Engineer: The target is a flavodoxin-like domain-containing protein from Peptostreptococcaceae.

Target sequence: MKNIVVYKSKYGSTEKYAKWIGEELNCKVSKIGNINIDDLLNYDNIVFGGWLHAGSIKGFKQIYKDIDKLKNKNLIVFSVGLSIMDDKILEEVNKNNFKDTDNIKHFYLRGAFNYKNLTAPDKLMMNMFKMILKRQKEEEMDENTKGMLEAYTTPVDFTDKDSIKPIIDAINIINLQ

Starting minibinder sequence: MKLIDTLYLSTIDDDGYEWVAYAEIYENDDGTETVTAVLRRVDGDDDDDTKIVYDPDGEHIWLLFPA

Here is the predicted structure of the unmutated complex.
Amino acid sequence: MKNIVVYKSKYGSTEKYAKWIGEELNCKVSKIGNINIDDLLNYDNIVFGGWLHAGSIKGFKQIYKDIDKLKNKNLIVFSVGLSIMDDKILEEVNKNNFKDTDNIKHFYLRGAFNYKNLTAPDKLMMNMFKMILKRQKEEEMDENTKGMLEAYTTPVDFTDKDSIKPIIDAINIINLQ
Amino acid sequence: MKLIDTLYLSTIDDDGYEWVAYAEIYENDDGTETVTAVLRRVDGDDDDDTKIVYDPDGEHIWLLFPA
Repeated sequence: MKNIVVYKSKYGSTEKYAKWIGEELNCKVSKIGNINIDDLLNYDNIVFGGWLHAGSIKGFKQIYKDIDKLKNKNLIVFSVGLSIMDDKILEEVNKNNFKDTDNIKHFYLRGAFNYKNLTAPDKLMMNMFKMILKRQKEEEMDENTKGMLEAYTTPVDFTDKDSIKPIIDAINIINLQ
Repeated sequence: MKLIDTLYLSTIDDDGYEWVAYAEIYENDDGTETVTAVLRRVDGDDDDDTKIVYDPDGEHIWLLFPA
């Protein structure tokens, strides 16, 4: 079976995962903007990776608009974000991006955040959120709020190459069928 | 629900485009809060706006951090 990894990355975490997956599968890795839907028809297994923002998997709409052309293909999706994912959040992400009748496996991976690398409009939005978080008095802040504020000055990197293993295992199982 | 605060910030990006971020903070009848927030390029298409509604006390705010 022929595999391809396609990705949309803004700050690099999604690209790292896409390249790690492509290395393990020994397959082509391409940015979403460098490939069209007809190119995907040459592959049996399509892994798409996008960064997660406000419940949307960025770049995925470019594939999903033509999902009917991919009905005979195996589509696996991964999303990259900062949250520790829980079942409620994962269900909301799934409802925002997929129909229940879609046969799409979705995996969530943790990325990185470095405030200094943000674009000016992203910094602007994050600065507004910082002001909203700081409306709480410091002595009354919970640990989650303190952690969010610390991320503005101390970069975090939760990327983990071993996190791709469930995706690799899913592809290997598909290829045995 | 009752509007209790507004926030307005602006910046100019490296290409010279002006951006605004605007938020409204509402108090709900049960005392919880709801925030609406918009990121917009001043001379851009309204369809390109980033619009978010969230509870600032919720764990979901981490989903707003671009990773």

Analyst: All structures and binding outcomes here are computational predictions, and none comes from an assay.

Engineer: Is the effect of the binder substitution Y54F on affinity positive, negative, or null?

Analyst: Positive, by prediction, so this becomes the working design. On strand 4, Y54 rests against target F129, and F54 reaches target I132 as well. Removing the hydroxyl probably suits these nonpolar neighbours. Elsewhere, binder I52 meets target M125, and binder D57 gains a hydrogen bond to target Q136.

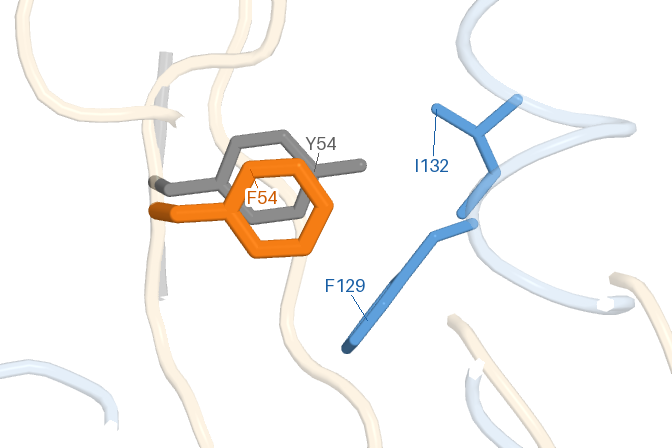
Y54F is shown beside target F129 and I132, with the old side chain gray, the new one orange and the target's residues blue. Here and below, any dashes link polar atoms that lie close in one sampled model; the discussion ignores those that don't recur across predictions.

Engineer: Evaluate A67S: better binder, worse binder, or equivalent?

Analyst: Equivalent, as modelled, so it is not kept. The binder's last residue gains a hydrogen bond to the backbone of target A112 but leaves target L82. Binder H60 and L64 each lose an interaction too, so the changes may cancel.

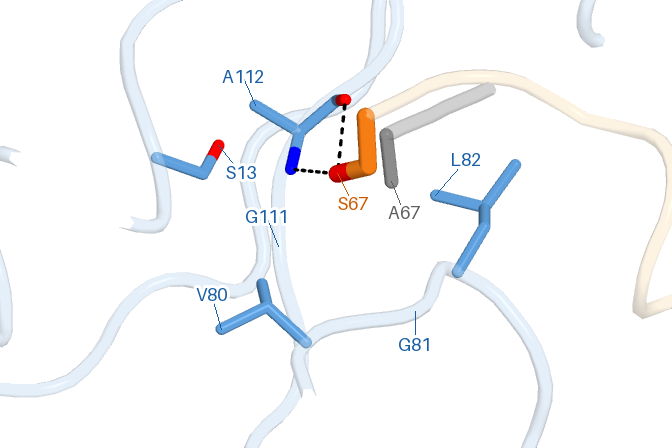
A67S is shown among target S13, G81, L82 and A112.

Engineer: What happens to binding in the W62I variant?

Analyst: It is predicted to stay put, and W62 remains. From the binder's helix, tryptophan touches target L82, S83, G147, M148 and A151 and hydrogen-bonds to N144. Isoleucine retains only L82, S83 and M148, suggesting that the ring's extra reach adds little.

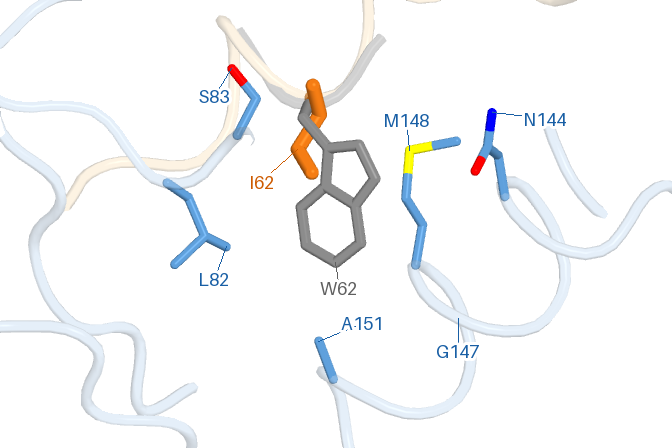
W62I is shown with target L82, S83, N144 and M148.

Engineer: Will I25E, T50M and H60W together let the binder engage the target more strongly?

Analyst: No, less strongly in the prediction, so all are dropped. E25 forms a salt bridge with target R135, as does binder D5, but binder E33 loses its own. M50 presses on target H53 and M125, which threonine only grazes, while binder I52 loses M125. W60 keeps target I89 and adds E92. The new contacts may partly displace existing ones, but no single substitution can be blamed.

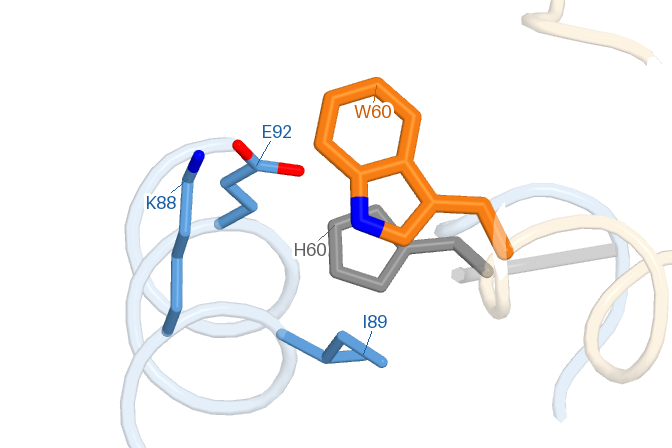
H60W is shown near target K88, I89 and E92.

Engineer: My colleague wonders whether W62F binds more poorly or more strongly than the working design. What is your opinion?

Analyst: Predicted binding is comparable, so W62 stays. Phenylalanine keeps only target S83 and M148, while binder E59 picks up target I89. As with isoleucine, the hydrogen bond to target N144 appears dispensable.

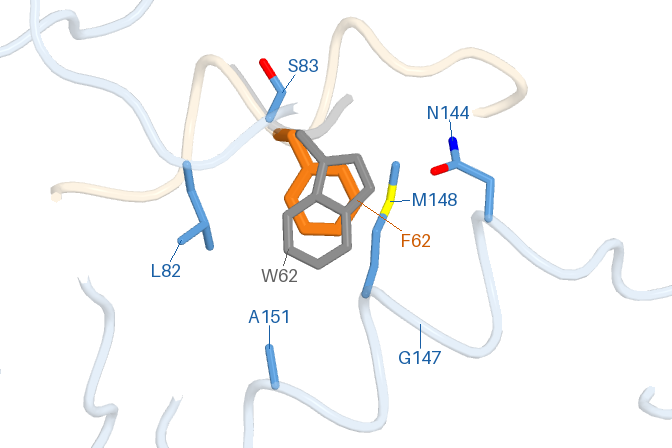
W62F is shown with target S83, N144, M148 and A151.

Engineer: Rate I25F, F54M and L63Y as a combined modification to binding.

Analyst: Harmful, the prediction says, and none is kept. F25 adds target I132 to its contact with R135. M54 gives up the ring's contact with target F129 and only brushes I132. Y63 gains a hydrogen bond to target E92 but loses the backbone pairing with target A54. Either loss could matter, though this variant cannot separate them.

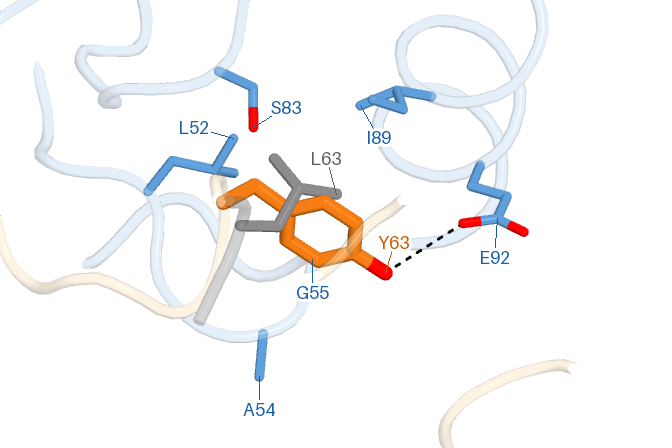
L63Y is shown among target L52, A54, G55, I89 and E92.

Engineer: Is the effect of L7A on affinity positive, negative, or null?

Analyst: Null, as computed, so L7 remains. On strand 1, leucine lies across M128, M131 and I132 of a target helix. Alanine reaches only M128, so full coverage of this nonpolar patch seems unnecessary.

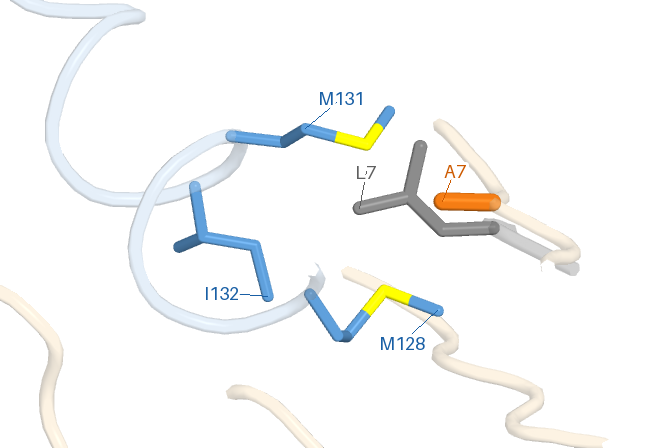
L7A is shown opposite target M128, M131 and I132.

Engineer: Evaluate E59K, I61M and A67S together: better binder, worse binder, or equivalent?

Analyst: A better binder by prediction, and all three join Y54F in the working design. E59 puts a negative charge near target D86, whereas K59 forms a salt bridge with it and touches target I89. Flexible M61 keeps target M148 and extends to F129 and L133. S67 trades packing on target G81 and L82 for hydrogen bonding to S13 and the A112 backbone. A67S alone is neutral, which points toward the other substitutions, but neither is isolated.

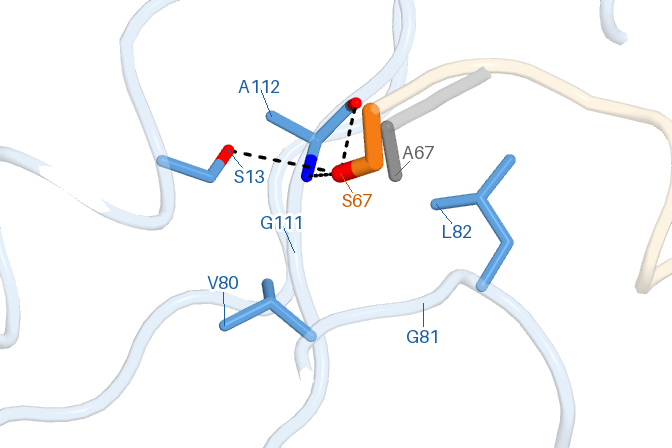
A67S is shown beside target S13, G81, L82 and A112.

Engineer: What happens to binding in the L7V variant?

Analyst: It is expected to stay put, and the working design is unchanged. Valine holds target M128 and M131 but falls short of I132. Again, a smaller nonpolar side chain seems sufficient.

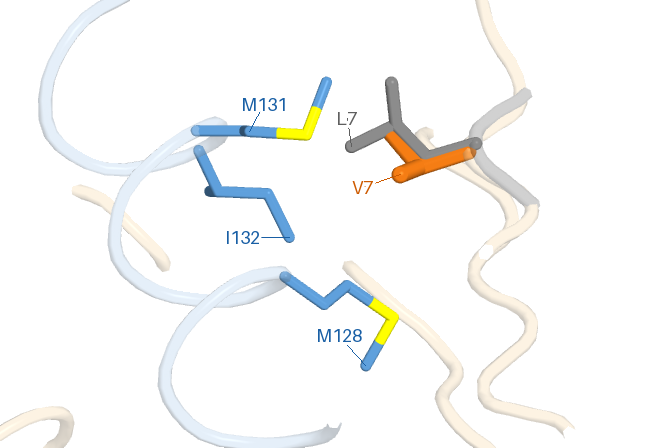
L7V is shown facing target M128, M131 and I132.

Engineer: Will S67T let the binder engage the target more strongly?

Analyst: Yes, more strongly as modelled, and T67 is carried forward. Serine hydrogen-bonds to target S13 and the A112 backbone. Threonine bonds to S13 through its own backbone, bonds to the backbone of target V80, and nestles against G81, L82, G111 and A112. Its extra methyl group plausibly fills space while the hydroxyl still finds a partner, a combination neither alanine nor serine offers.

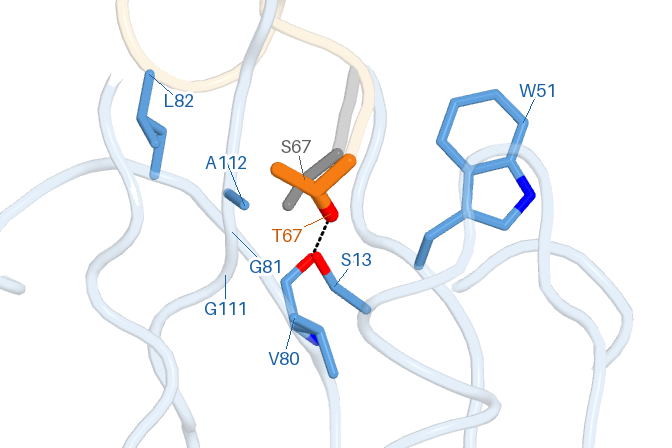
S67T is shown among target S13, V80, G81, L82, G111 and A112.

Engineer: My colleague asks how a variant with F54L, H60L and F65Y compares with the working design. What is your view?

Analyst: It is predicted to bind far more poorly and is set aside. L54 loses target F129 and scarcely reaches I132. L60 touches target K88, I89 and E92 but lacks histidine's hydrogen bond to E92. Y65 keeps the same largely nonpolar neighbours and adds a hydrogen bond to the target M148 backbone, which may not repay burying a hydroxyl. Both variants that remove F54 fare worse, though each carries other substitutions.

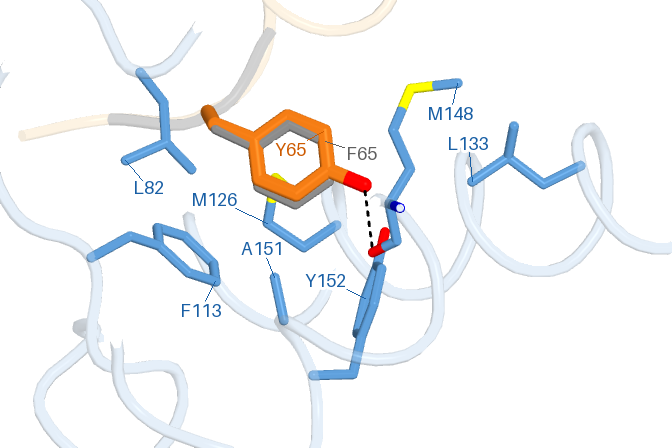
F65Y is shown among target L82, F113, M126, M148 and Y152.

Engineer: Rate L39W as a modification to binding.

Analyst: Very harmful, according to the prediction, so L39 stays. On strand 3, leucine sits against target P121 and M125. Tryptophan trades P121 for target H53, and binder I52 loses both H53 and M125. The bulky ring probably crowds its neighbour out.

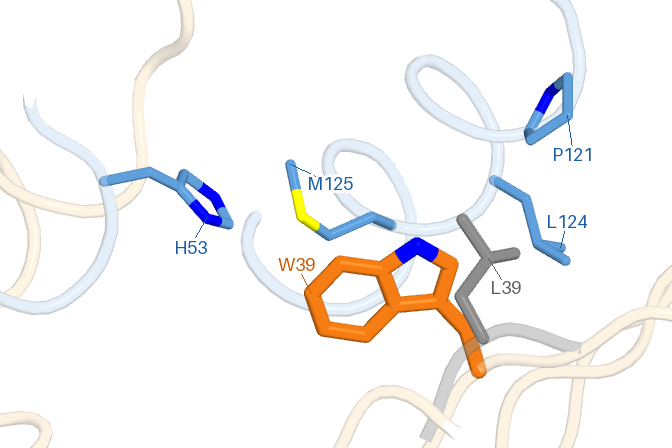
L39W is shown near target H53, P121, L124 and M125.

Engineer: Is the effect of L7Q on affinity positive, negative, or null?

Analyst: Strongly negative, as computed, and it is rejected. No reliable bound arrangement emerges, so there are no new contacts to interpret. Since alanine and valine are tolerated, the likely problem is a polar amide facing target M128, M131 and I132, where it would shed water without finding good hydrogen-bond partners.

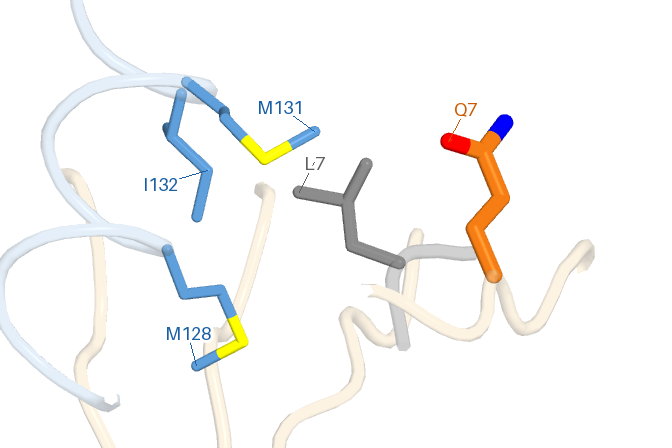
L7Q is shown with target M128, M131 and I132, with the variant laid onto the earlier design's pose.

Engineer: Evaluate L9V: better binder, worse binder, or equivalent?

Analyst: Equivalent in the prediction, so L9 is retained. This strand 1 leucine touches target L124, N127, M128 and M131. Valine keeps only L124, and binder T11 loses target A120. The contacts do not explain why these losses cost so little.

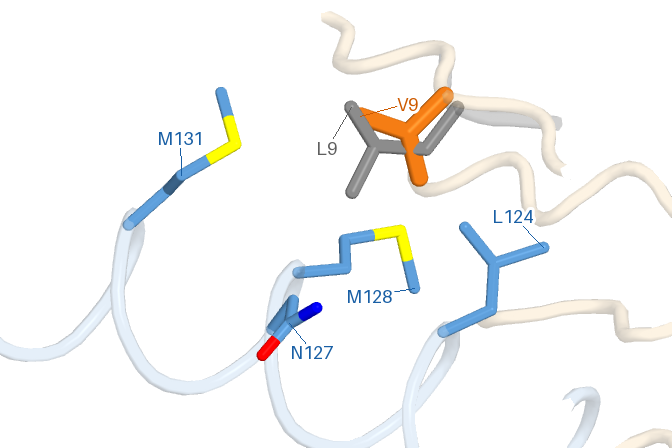
L9V is shown opposite target L124, N127, M128 and M131.

Engineer: What happens to binding in the L64K variant?

Analyst: It is predicted to fall sharply, so L64 stays. This helix leucine lies against target A54 and F129. Lysine retains only F129, and binder I52 loses target M125 and F129. An unpaired charge probably disrupts this nonpolar cluster, whereas binder K59 has an acidic partner.

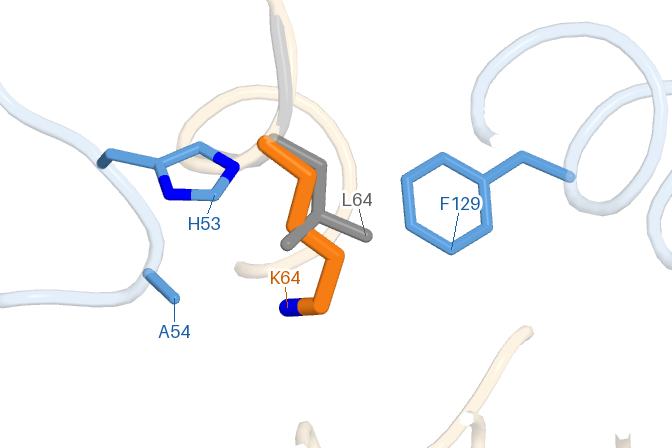
L64K is shown beside target H53, A54 and F129.

Engineer: Will L7V, L39V and P56L together let the binder engage the target more strongly?

Analyst: No, less strongly as modelled, and none is adopted. V7 loses target I132, V39 keeps target P121 and M125, and loop residue L56 settles on I132, which proline only skims. Binder M61 also loses I132, and binder I52 leaves target H53. L7V alone is neutral in an earlier working design, so suspicion falls on the other two or on the combination.

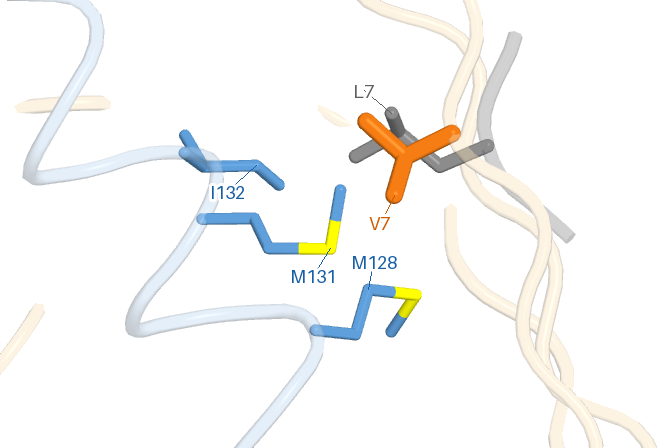
L7V is shown alongside target M128, M131 and I132.

Engineer: My colleague is unsure whether V35Y binds more strongly or more poorly than the working design. What do you think?

Analyst: More poorly, by prediction, so V35 remains. On strand 3, valine hardly reaches target I132, while tyrosine lies against it. However, binder L7 loses I132, binder A21 loses target M128, and binder I52 loses target H53. The larger ring may shift the sheet's fit against the target.

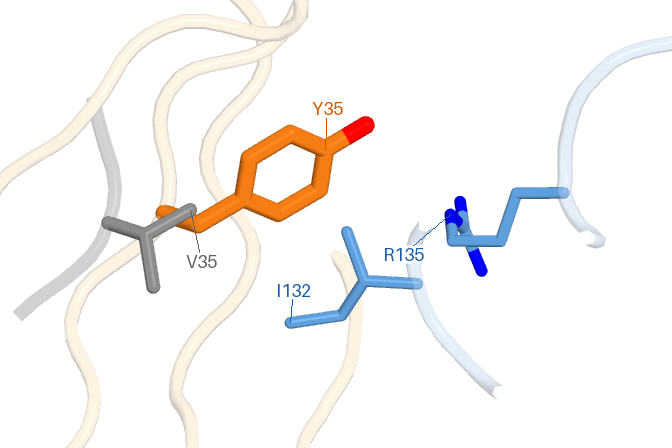
V35Y is shown near target I132 and R135.

Engineer: Which design is best overall?

Analyst: The one carrying Y54F, E59K, I61M and A67T, the last reached by way of serine. It is predicted to bind far better than the start, with a confidently modelled interface.

Final sequence: MKLIDTLYLSTIDDDGYEWVAYAEIYENDDGTETVTAVLRRVDGDDDDDTKIVFDPDGKHMWLLFPT

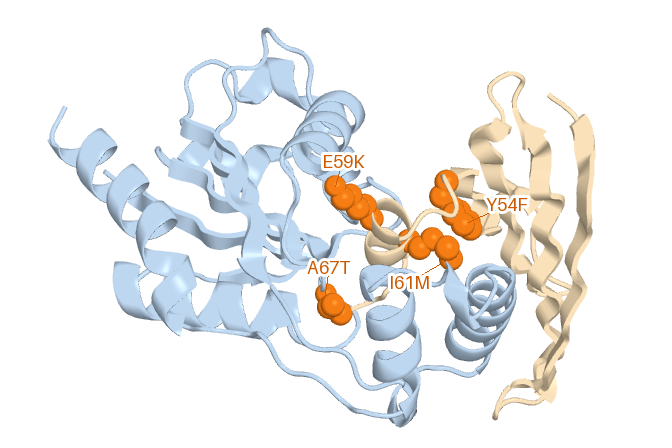
The whole final complex is shown with the target pale blue, the binder pale orange and the side chains that differ from the start as orange spheres.

Engineer: What does this target want from a binder?

Analyst: The predictions favor a nonpolar sheet face, including binder L7, L9, A21, L39 and I52, against the target helix bearing P121, L124, M125, M128 and F129. Positions 7 and 9 tolerate smaller nonpolar residues, and phenylalanine is preferred to tyrosine at 54, beside target F129.

In the binder's helix, they favor lysine at 59 near target D86 together with methionine at 61, although the separate contributions are unknown. Binder L63 pairs its backbone with target A54, position 64 suits leucine, and 62 accepts tryptophan, phenylalanine or isoleucine. At the binder's tail, F65 and P66 sit among aromatic and other nonpolar target residues, and threonine at 67 supplies both packing and hydrogen bonding.

The predictions argue against a polar residue like glutamine at 7, a positive charge at 64, and large aromatic rings at 35 or 39, where a new contact appears to come at the expense of neighbouring ones.